The target is an Imm40 family immunity protein from Acinetobacter.

Target sequence: MEINSTYSEFIKDKGVSLSLINPGSNEFALYFDDAMSALELLKIEKAIILGGDVLVDKNDELMYTYQQWGGEYAYLNWYFECNNNDLTQCYLESYNWTKEKLNEIKRIIDQFKAISLIVFVVKSS

Starting minibinder sequence: SLIRRIQELLGEVEGRTLNEILADPEAVEAFRSIHEDVQEEGIDYDALSPEELQAARLFKALAPRVLARAQ

Predicted starting complex, target first:
């Protein structure tokens, strides 16, 4: 499926606002399948993904995984720091790192049979 | 020790929202400094008391949230 929107337009269209659980936030969370689509938009835009958060949706309430399942799942939140002077390599590294994290997250959400959401932290240009 | 520094930081930011933490440069630097030292030295989770383990796990959850947005 080809997406004609920018990442910014996509998250406003498909995302869930986090302002209720994070006062003052302008961030959006994406259900997992939408997050996979958004990751490809970020790759096309050559965006650097600095990190992300994982939430679960239970009875229309969003909670971070470590709050819902226990602190041993704290490792699901991630951040990425590029130590490469070549920024064109940073976007590819951040894409690959994020894809690995999403694959790990998928395994865990399938184990818990959870409805999960992803927040990407994207470097401003 | 690293675990004591973690406990002190978590006590200082207790009750603050993520945006409030991000607006405090001293708190952000403490997260960054401790995170770097944890990556270099490591934490022996098996040696921690239950209270220390809770603190280490909370730090592991919060540090990525703070540091990703502070970049």
């Amino acid at each position: 499926m080809e997406i004609n929107s920018t990442y910014s337009e996509f998250i406003k269209d498909k995302g869930v606002s986090l302002s209720l659980i994070n006062p003052g936030s302008n961030e959006f969370a994406l259900y997992f399948d939408d997050a996979m689509s958004a990751l490809e938009l970020l790759k096309i835009e050559k965006a650097i993904i600095l990190g992300g958060d994982v939430l679960v949706d239970k009875n229309d309430e969003l909670m971070y995984t470590y709050q819902q399942w226990g602190g041993e799942y704290a490792y699901l939140n991630w951040y990425f720091e590029c130590n490469n002077n070549d920024l064109t390599q940073c976007y590819l590294e951040s894409y690959n790192w994020t894809k690995e994290k999403l694959n790990e997250i998928k395994r865990i959400i399938d184990q818990f049979k959870a409805i999960s959401l992803i927040v990407f932290v994207v470097k401003s240009s | 020790s690293l675990i004591r520094r973690i406990q002190e930081l978590l006590g200082e930011v207790e009750g603050r929202t993520l945006n409030e933490i991000l607006a405090d440069p001293e708190a952000v630097e403490a997260f960054r400094s401790i995170h770097e030292d944890v990556q270099e030295e490591g934490i022996d989770y098996d040696a921690l008391s239950p209270e220390e383990l809770q603190a280490a796990r909370l730090f592991k959850a919060l540090a990525p949230r703070v540091l990703a947005r502070a970049q």

All structures and binding changes described here are a computational model's predictions, not experimental observations.

The first mutant makes the binder edits Asn19Arg, Ala61Val, Arg65Thr and Ala68Leu, and scores far below the starting design, which remains the template (the best design so far). In the template, binder Asn19 hydrogen-bonds to the backbone of target Gly24, and binder Arg65 to target Tyr64 and Tyr66. The two alanines lie against target Tyr66, Ala74 and Val121. Lost hydrogen bonds or crowding could be responsible, but the mutant cannot be placed reliably on the target.

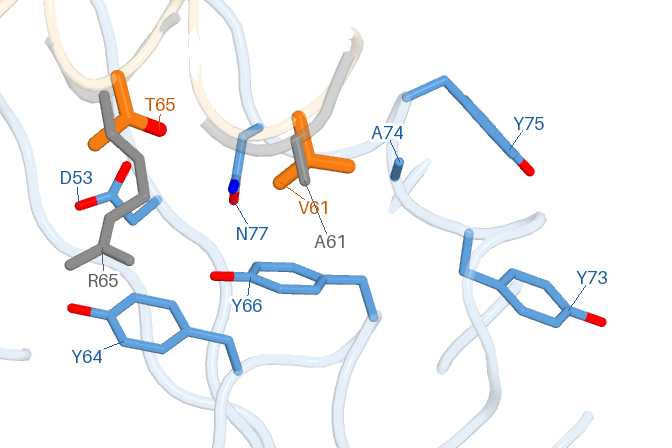
Arg65Thr and Ala61Val laid onto the template's pose near target Asp53, Tyr64 and Tyr66, with old side chains gray, new ones orange and target residues blue. Dashes in these pictures mark polar contacts in a single prediction; some don't hold up in repeat predictions, and the text doesn't count them.

Arg57Glu with Ala68Phe is computed to be unfavorable. Both sit on binder helix 4, where Arg57 rests on target Gly71 and Ala68 on target Val121. One edit reverses a charge and the other puts a ring where a methyl group fits. The new binding mode is uncertain, so either could be the cause.

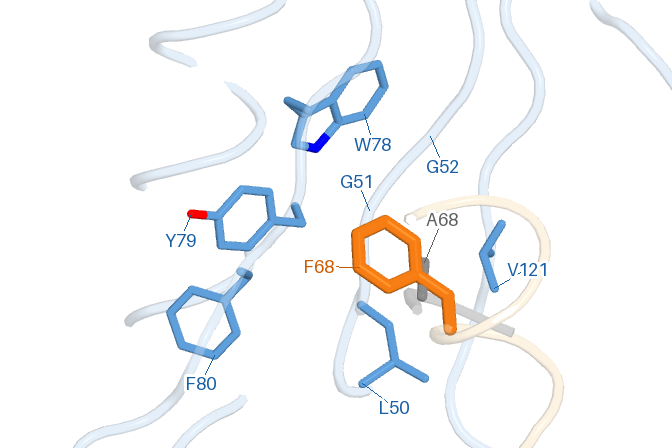
Ala68Phe beside target Leu50, Trp78, Tyr79 and Val121.

With Leu67Arg and Arg69Leu, the modelled interaction gets much weaker. The template's Leu67 lies against target Tyr79, while its Arg69 forms salt bridges with target Glu27 and Asp53 and leans on target Val121. Leucine cannot pair with those carboxylates, a plausible cost, although there is no dependable pose to confirm it.

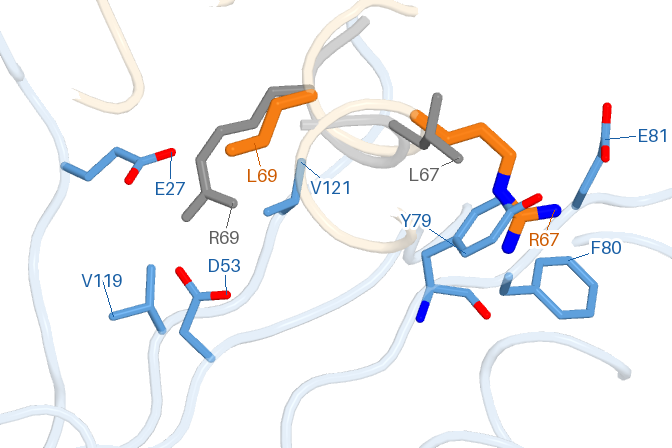
Arg69Leu and Leu67Arg laid onto the template's pose near target Glu27, Asp53 and Tyr79.

The next mutant pairs Arg57Tyr with Ala61Trp, and the modelled interface improves greatly. Binder Tyr57 keeps the arginine's contact with target Gly71 and extends to target Glu72. Binder Trp61 retains the alanine's packing against target Tyr66 and Ala74 and its backbone hydrogen bond to target Asn77, and also reaches target Tyr64. Broader aromatic packing probably outweighs the hydrogen bond that binder Arg65 loses to target Tyr66, though neither edit can be credited alone. Both enter the template.

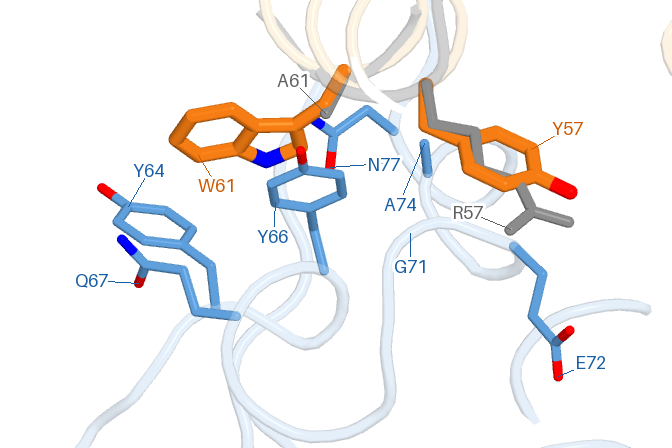
Ala61Trp and Arg57Tyr with target Tyr64, Tyr66, Gly71 and Glu72.

Trp61Leu and Leu67Asn together score far below this template. Binder Leu61 keeps the backbone bond and still meets target Tyr66, but no longer spans target Tyr64 and Ala74. Binder Leu58 also loses contact with target Tyr66. Binder Asn67 stays against target Tyr79, offering the ring a more polar partner. Reduced hydrophobic coverage is the likely explanation.

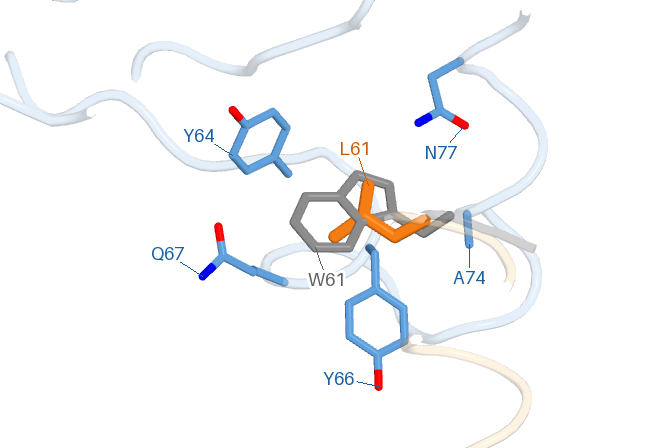
Trp61Leu among target Tyr64, Tyr66, Ala74 and Asn77.

Combining Asn19Gln, Gln39Lys, Pro64Thr and Arg65Tyr is computed to be favorable. On binder helix 2, Asn19 has no stable partner in the current template, whereas the longer Gln19 hydrogen-bonds to target Asn22 and lies along Gly24 and Ser25 of the same loop. Binder Tyr65 gives up the arginine's salt bridge to target Asp53 and its contacts with target Tyr64, instead packing against that aspartate and also bonding to target Asn22. Binder Thr64 covers target Asn77, Trp78 and Tyr79 as the proline does, and binder Lys39 only grazes target Tyr79 and Glu81.

Elsewhere, binder Leu18 gains contact with target Asn22 and binder His35 a hydrogen bond to target Tyr79, while binder Ala68 and Gln71 lose some packing. Engaging the target's Asn22 loop from two helices may explain the gain. All four edits are carried into the template.

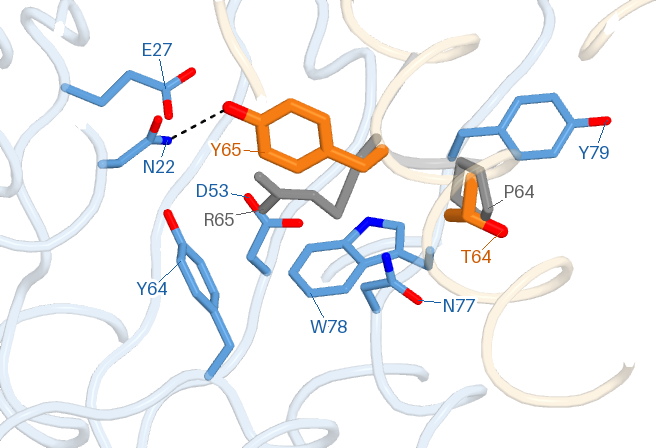
Arg65Tyr and Pro64Thr with target Asn22, Asp53, Asn77, Trp78 and Tyr79.

When His35Leu and Tyr65Phe are introduced, the modelled interaction gets weaker. On binder helix 3, Leu35 loses both the packing and the hydrogen bond that histidine makes with target Tyr79. Binder Phe65 still rests on target Asp53 but has no hydroxyl to offer target Asn22. This suggests that at least one of these polar side chains matters.

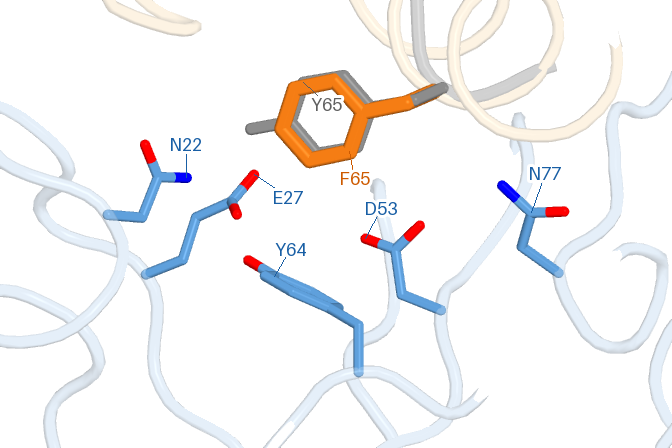
Tyr65Phe near target Asn22, Glu27 and Asp53.

The mutant with Leu18Phe and Lys39Arg scores about level with the template, which is kept. Binder Phe18 trades contact with target Asn22 for target Tyr64 and Tyr66, perhaps an even exchange. Binder Arg39, like the lysine, stays at the fringe of the interface.

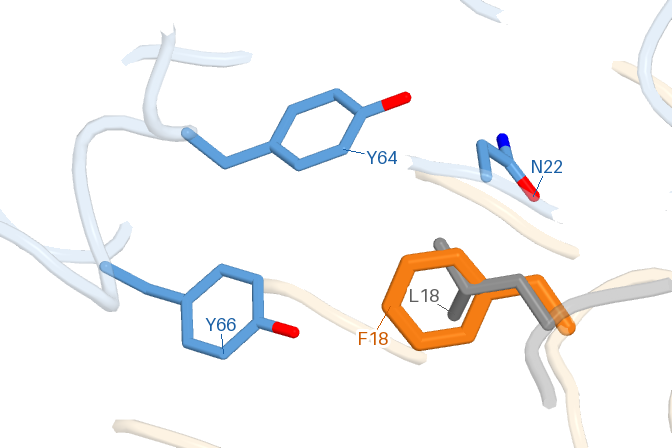
Leu18Phe with target Asn22, Tyr64 and Tyr66.

With Tyr57Phe, Lys60Arg, Tyr65Phe and Gln71Met, the modelled interface deteriorates sharply. Binder Phe57 keeps the tyrosine's partners, and binder Arg60 gains firmer packing on target Tyr75 and hydrogen bonds to target Asn77. However, binder Phe65 loses the bond to target Asn22, and binder Met71 abandons the glutamine's contact with target Leu50 and its bond to the backbone of target Phe80. The binder also shifts on the target, and the arginine's gains apparently fail to compensate.

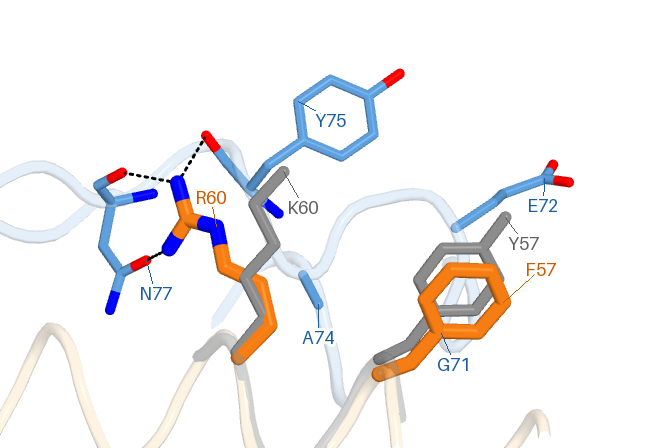
Tyr57Phe and Lys60Arg near target Gly71, Glu72, Tyr75 and Asn77.

The set Leu18Ala, Trp61Asn, Tyr65Met and Arg69Glu is computed to be highly unfavorable. It shortens a side chain that meets target Asn22, removes two interface rings, and puts a negative charge where the template pairs with target Glu27 and Asp53. Lost packing and repulsion are reasonable suspects, but the model settles on no clear arrangement.

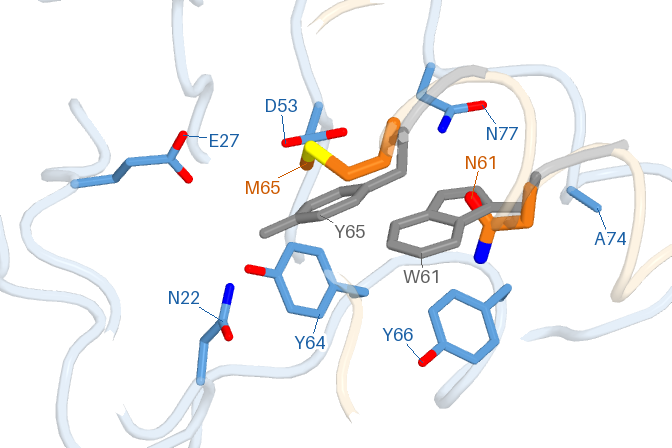
Trp61Asn and Tyr65Met laid onto the template's pose near target Asn22, Asp53, Tyr64 and Tyr66.

A mutant carrying Thr17Pro, Gln19Pro, Asp46Ser and Trp61Ala scores below the template. Binder Pro19 still lies along the target's Asn22 loop, without the glutamine's hydrogen bond. Binder Ala61 keeps its backbone bond but falls short of target Tyr64, while binder Leu62 gains contact with target Tyr66, possibly softening the loss. Binder position 17 is marginal and 46 has no stable partner, so 19 and 61 are the likelier causes.

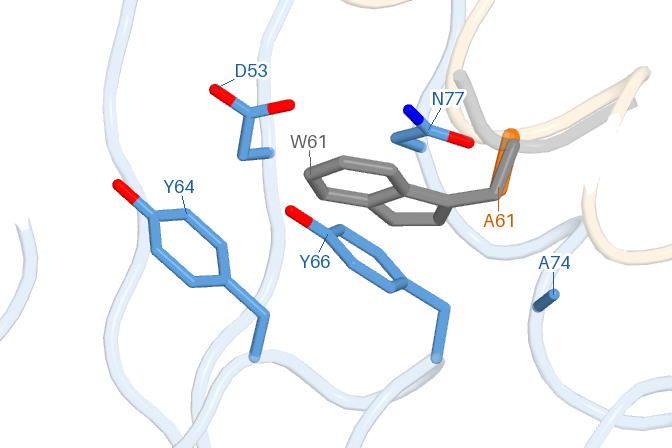
Trp61Ala with target Tyr64, Tyr66, Ala74 and Asn77.

Thr64Asp and Arg69Asn make the modelled interaction much weaker. The first puts a carboxylate where threonine meets target Asn77, Trp78 and Tyr79, a site where shielding a charge from water could be costly. The second removes the positive partner of target Glu27 and Asp53. Both readings rest on the template, since the mutant's placement is unreliable.

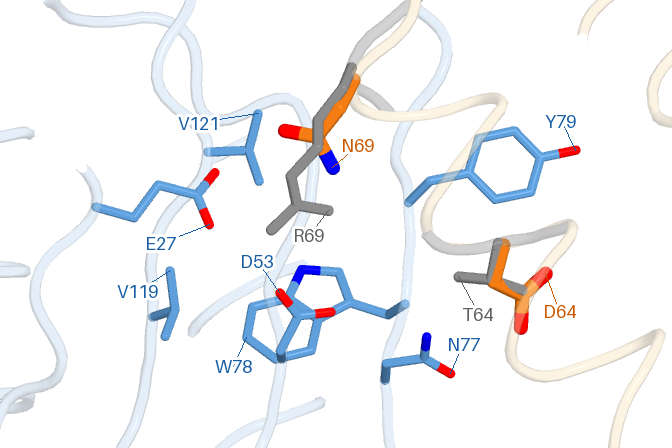
Thr64Asp and Arg69Asn laid onto the template's pose near target Glu27, Asp53, Trp78 and Tyr79.

Together, Leu18Phe, Tyr57Phe, Tyr65Ile and Leu67Phe score far below the template. The new rings all find partners: binder Phe18 on target Asn22 and Tyr64, binder Phe57 on target Tyr66, Gly71 and Tyr75, and binder Phe67 on target Tyr79. Yet binder Ile65 loses the bond to target Asn22 and only brushes target Asp53, while binder Gln19 slips off target Ser25. Extra hydrophobic contact seems a poor substitute for these interactions.

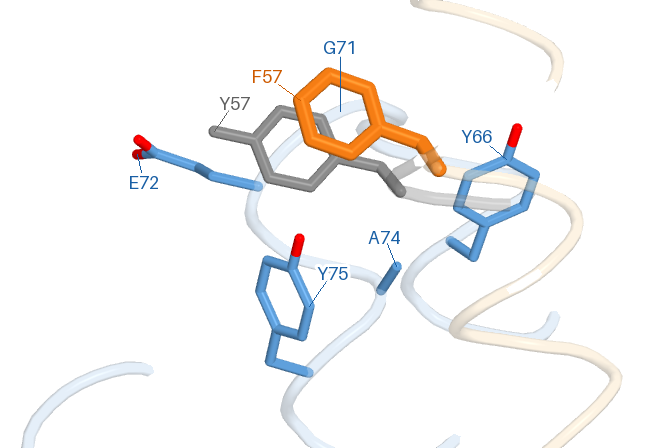
Tyr57Phe among target Tyr66, Gly71, Glu72 and Tyr75.

With Gln19Pro, Trp61Ala, Thr64Pro and Tyr65Arg, the modelled interface deteriorates greatly. Three of these restore starting residues. Binder Arg65 recovers hydrogen bonds to target Tyr64 and Tyr66, but binder positions 18, 19 and 65 all release target Asn22. Binder Ala61 loses target Tyr64, and target Tyr79 loses both its packing with binder position 64 and its bond to binder His35. The damage appears spread across the interface.

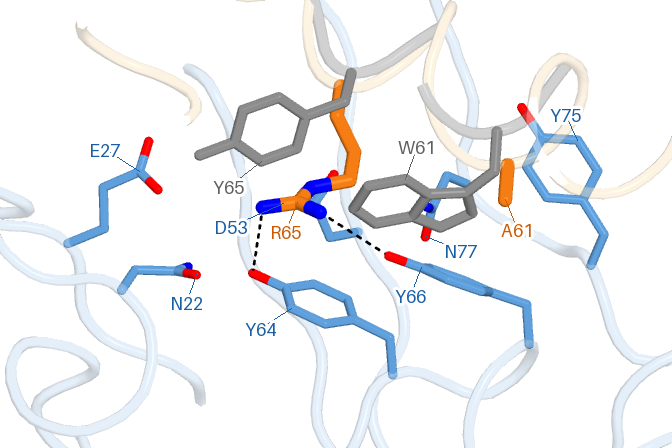
Tyr65Arg and Trp61Ala near target Asn22, Asp53, Tyr64 and Tyr66.

The combination of Leu18Arg, Gln19Glu, Lys60Asp and Arg69Gln is computed to be strongly unfavorable. It puts charges on both helix 2 residues that hold target Asn22, reverses a peripheral charge near target Tyr75, and neutralizes the partner of target Glu27 and Asp53. Glutamine cannot form those salt bridges, but without a trustworthy pose its share of the loss is unknown.

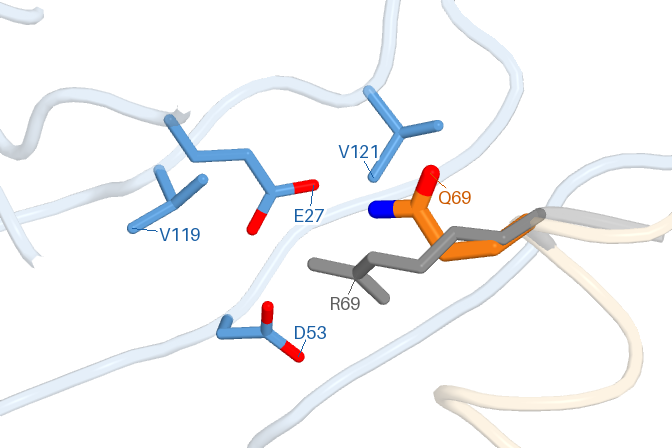
Arg69Gln laid onto the template's pose near target Glu27, Asp53 and Val121.

When Tyr57Trp accompanies Arg69His, the modelled interaction gets far weaker. Tryptophan adds bulk at the position facing target Gly71 and Glu72. Histidine, shorter than arginine and mostly neutral, is probably ill suited to bridging the target's Glu27 and Asp53. The complex is too uncertain to show whether the tryptophan itself fits.

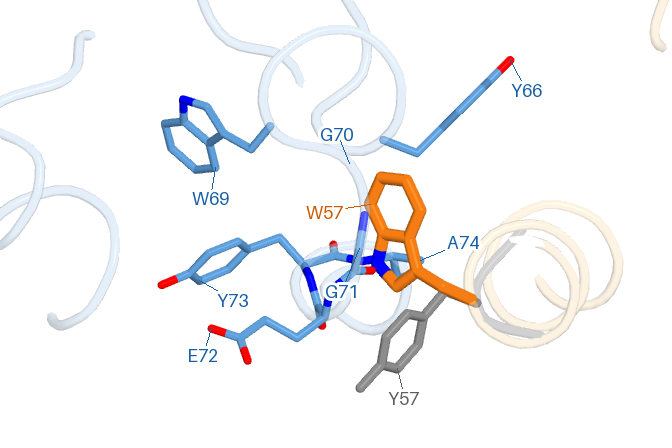
Tyr57Trp laid onto the template's pose near target Tyr66, Gly71 and Glu72.

A mutant with Gln19Asn, His35Asn, Leu58Asp and Ala68Phe scores far below the template. Two hydrogen-bonding side chains shrink, and a charge replaces the leucine lying on target Tyr66. The template's Ala68 lightly contacts target Leu50, Gly51, Trp78, Tyr79 and Val121, surroundings that may leave no room for a ring. No reliable structure emerges to separate these effects.

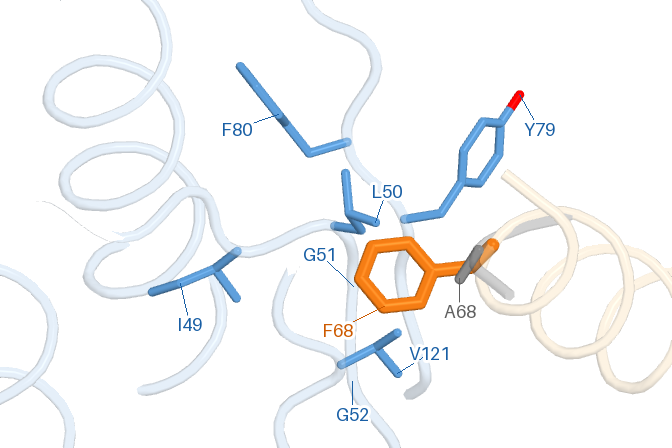
Ala68Phe laid onto the template's pose among target Leu50, Gly51, Tyr79 and Val121.

With Tyr57Pro, Leu58Glu, Leu67Met and Arg69Tyr, the modelled interface deteriorates severely. Proline removes the ring facing target Gly71 and Glu72 and may distort binder helix 4. Glutamate replaces a hydrophobic partner of target Tyr66, methionine alters a light contact with target Tyr79, and tyrosine lacks the arginine's charge. The mutant's own contacts cannot be assigned with confidence.

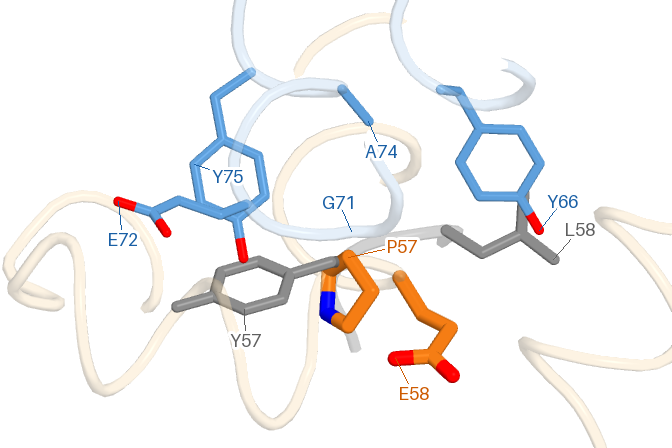
Tyr57Pro and Leu58Glu near target Tyr66, Gly71 and Glu72.

Leu18Tyr with Gln71Asn is computed to be roughly neutral, and neither edit is kept. Binder Tyr18 only skims target Asn22, Tyr64 and Gln67. Binder Asn71 loses the bond to the backbone of target Phe80 and sits loosely by target Leu50. The contacts do not explain why these losses cost so little.

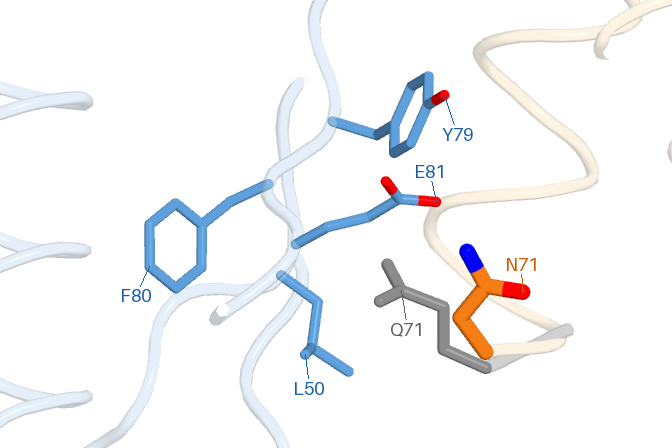
Gln71Asn beside target Leu50, Tyr79, Phe80 and Glu81.

The best design overall carries Asn19Gln, Gln39Lys, Arg57Tyr, Ala61Trp, Pro64Thr and Arg65Tyr. It scores far above the start, and its interface is predicted with confidence.

Final sequence: SLIRRIQELLGEVEGRTLQEILADPEAVEAFRSIHEDVKEEGIDYDALSPEELQAAYLFKWLATYVLARAQ

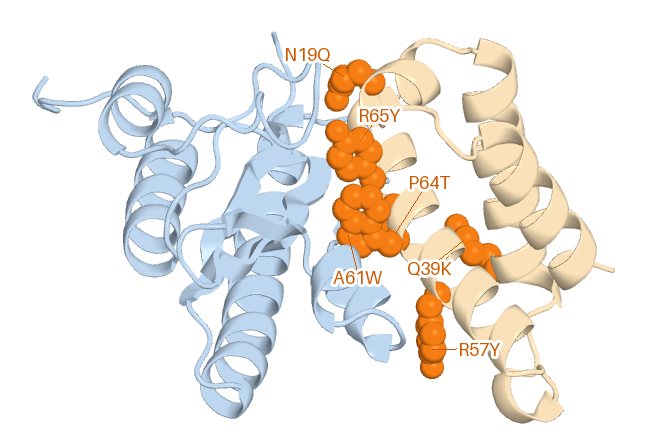
The whole final complex, with the target pale blue, the binder pale orange and side chains that differ from the start as orange spheres.

The predictions favor a binder anchored by helix 4, although no edit is tested alone and each preference is an inference. Binder position 61 does best with tryptophan, broad enough to span target Tyr64 and Tyr66, supported by a hydrophobic residue at binder 58 and by binder Tyr57 over target Gly71 and Glu72. Binder position 65 favors tyrosine, which both packs against target Asp53 and hydrogen-bonds to target Asn22. Binder position 69 favors arginine, facing target Glu27 and Asp53: every mutant replacing it scores far lower and lacks a reliable pose. A compact, uncharged residue such as binder Thr64 suits target Asn77, Trp78 and Tyr79.

Around that helix, the predictions favor hydrogen-bonding side chains, with binder Gln19 at target Asn22 and binder His35 at target Tyr79. Binder positions 18, 39 and 71 appear to tolerate some variation. Binder Glu36 lies near the like charge of target Glu81, with untested consequences. The predictions argue against bulky residues at binder 68, acidic ones at binder 58, 64 or 69, smaller ones at binder 61, and trading the hydrogen bonds to target Asn22 and Tyr79 for purely hydrophobic contact.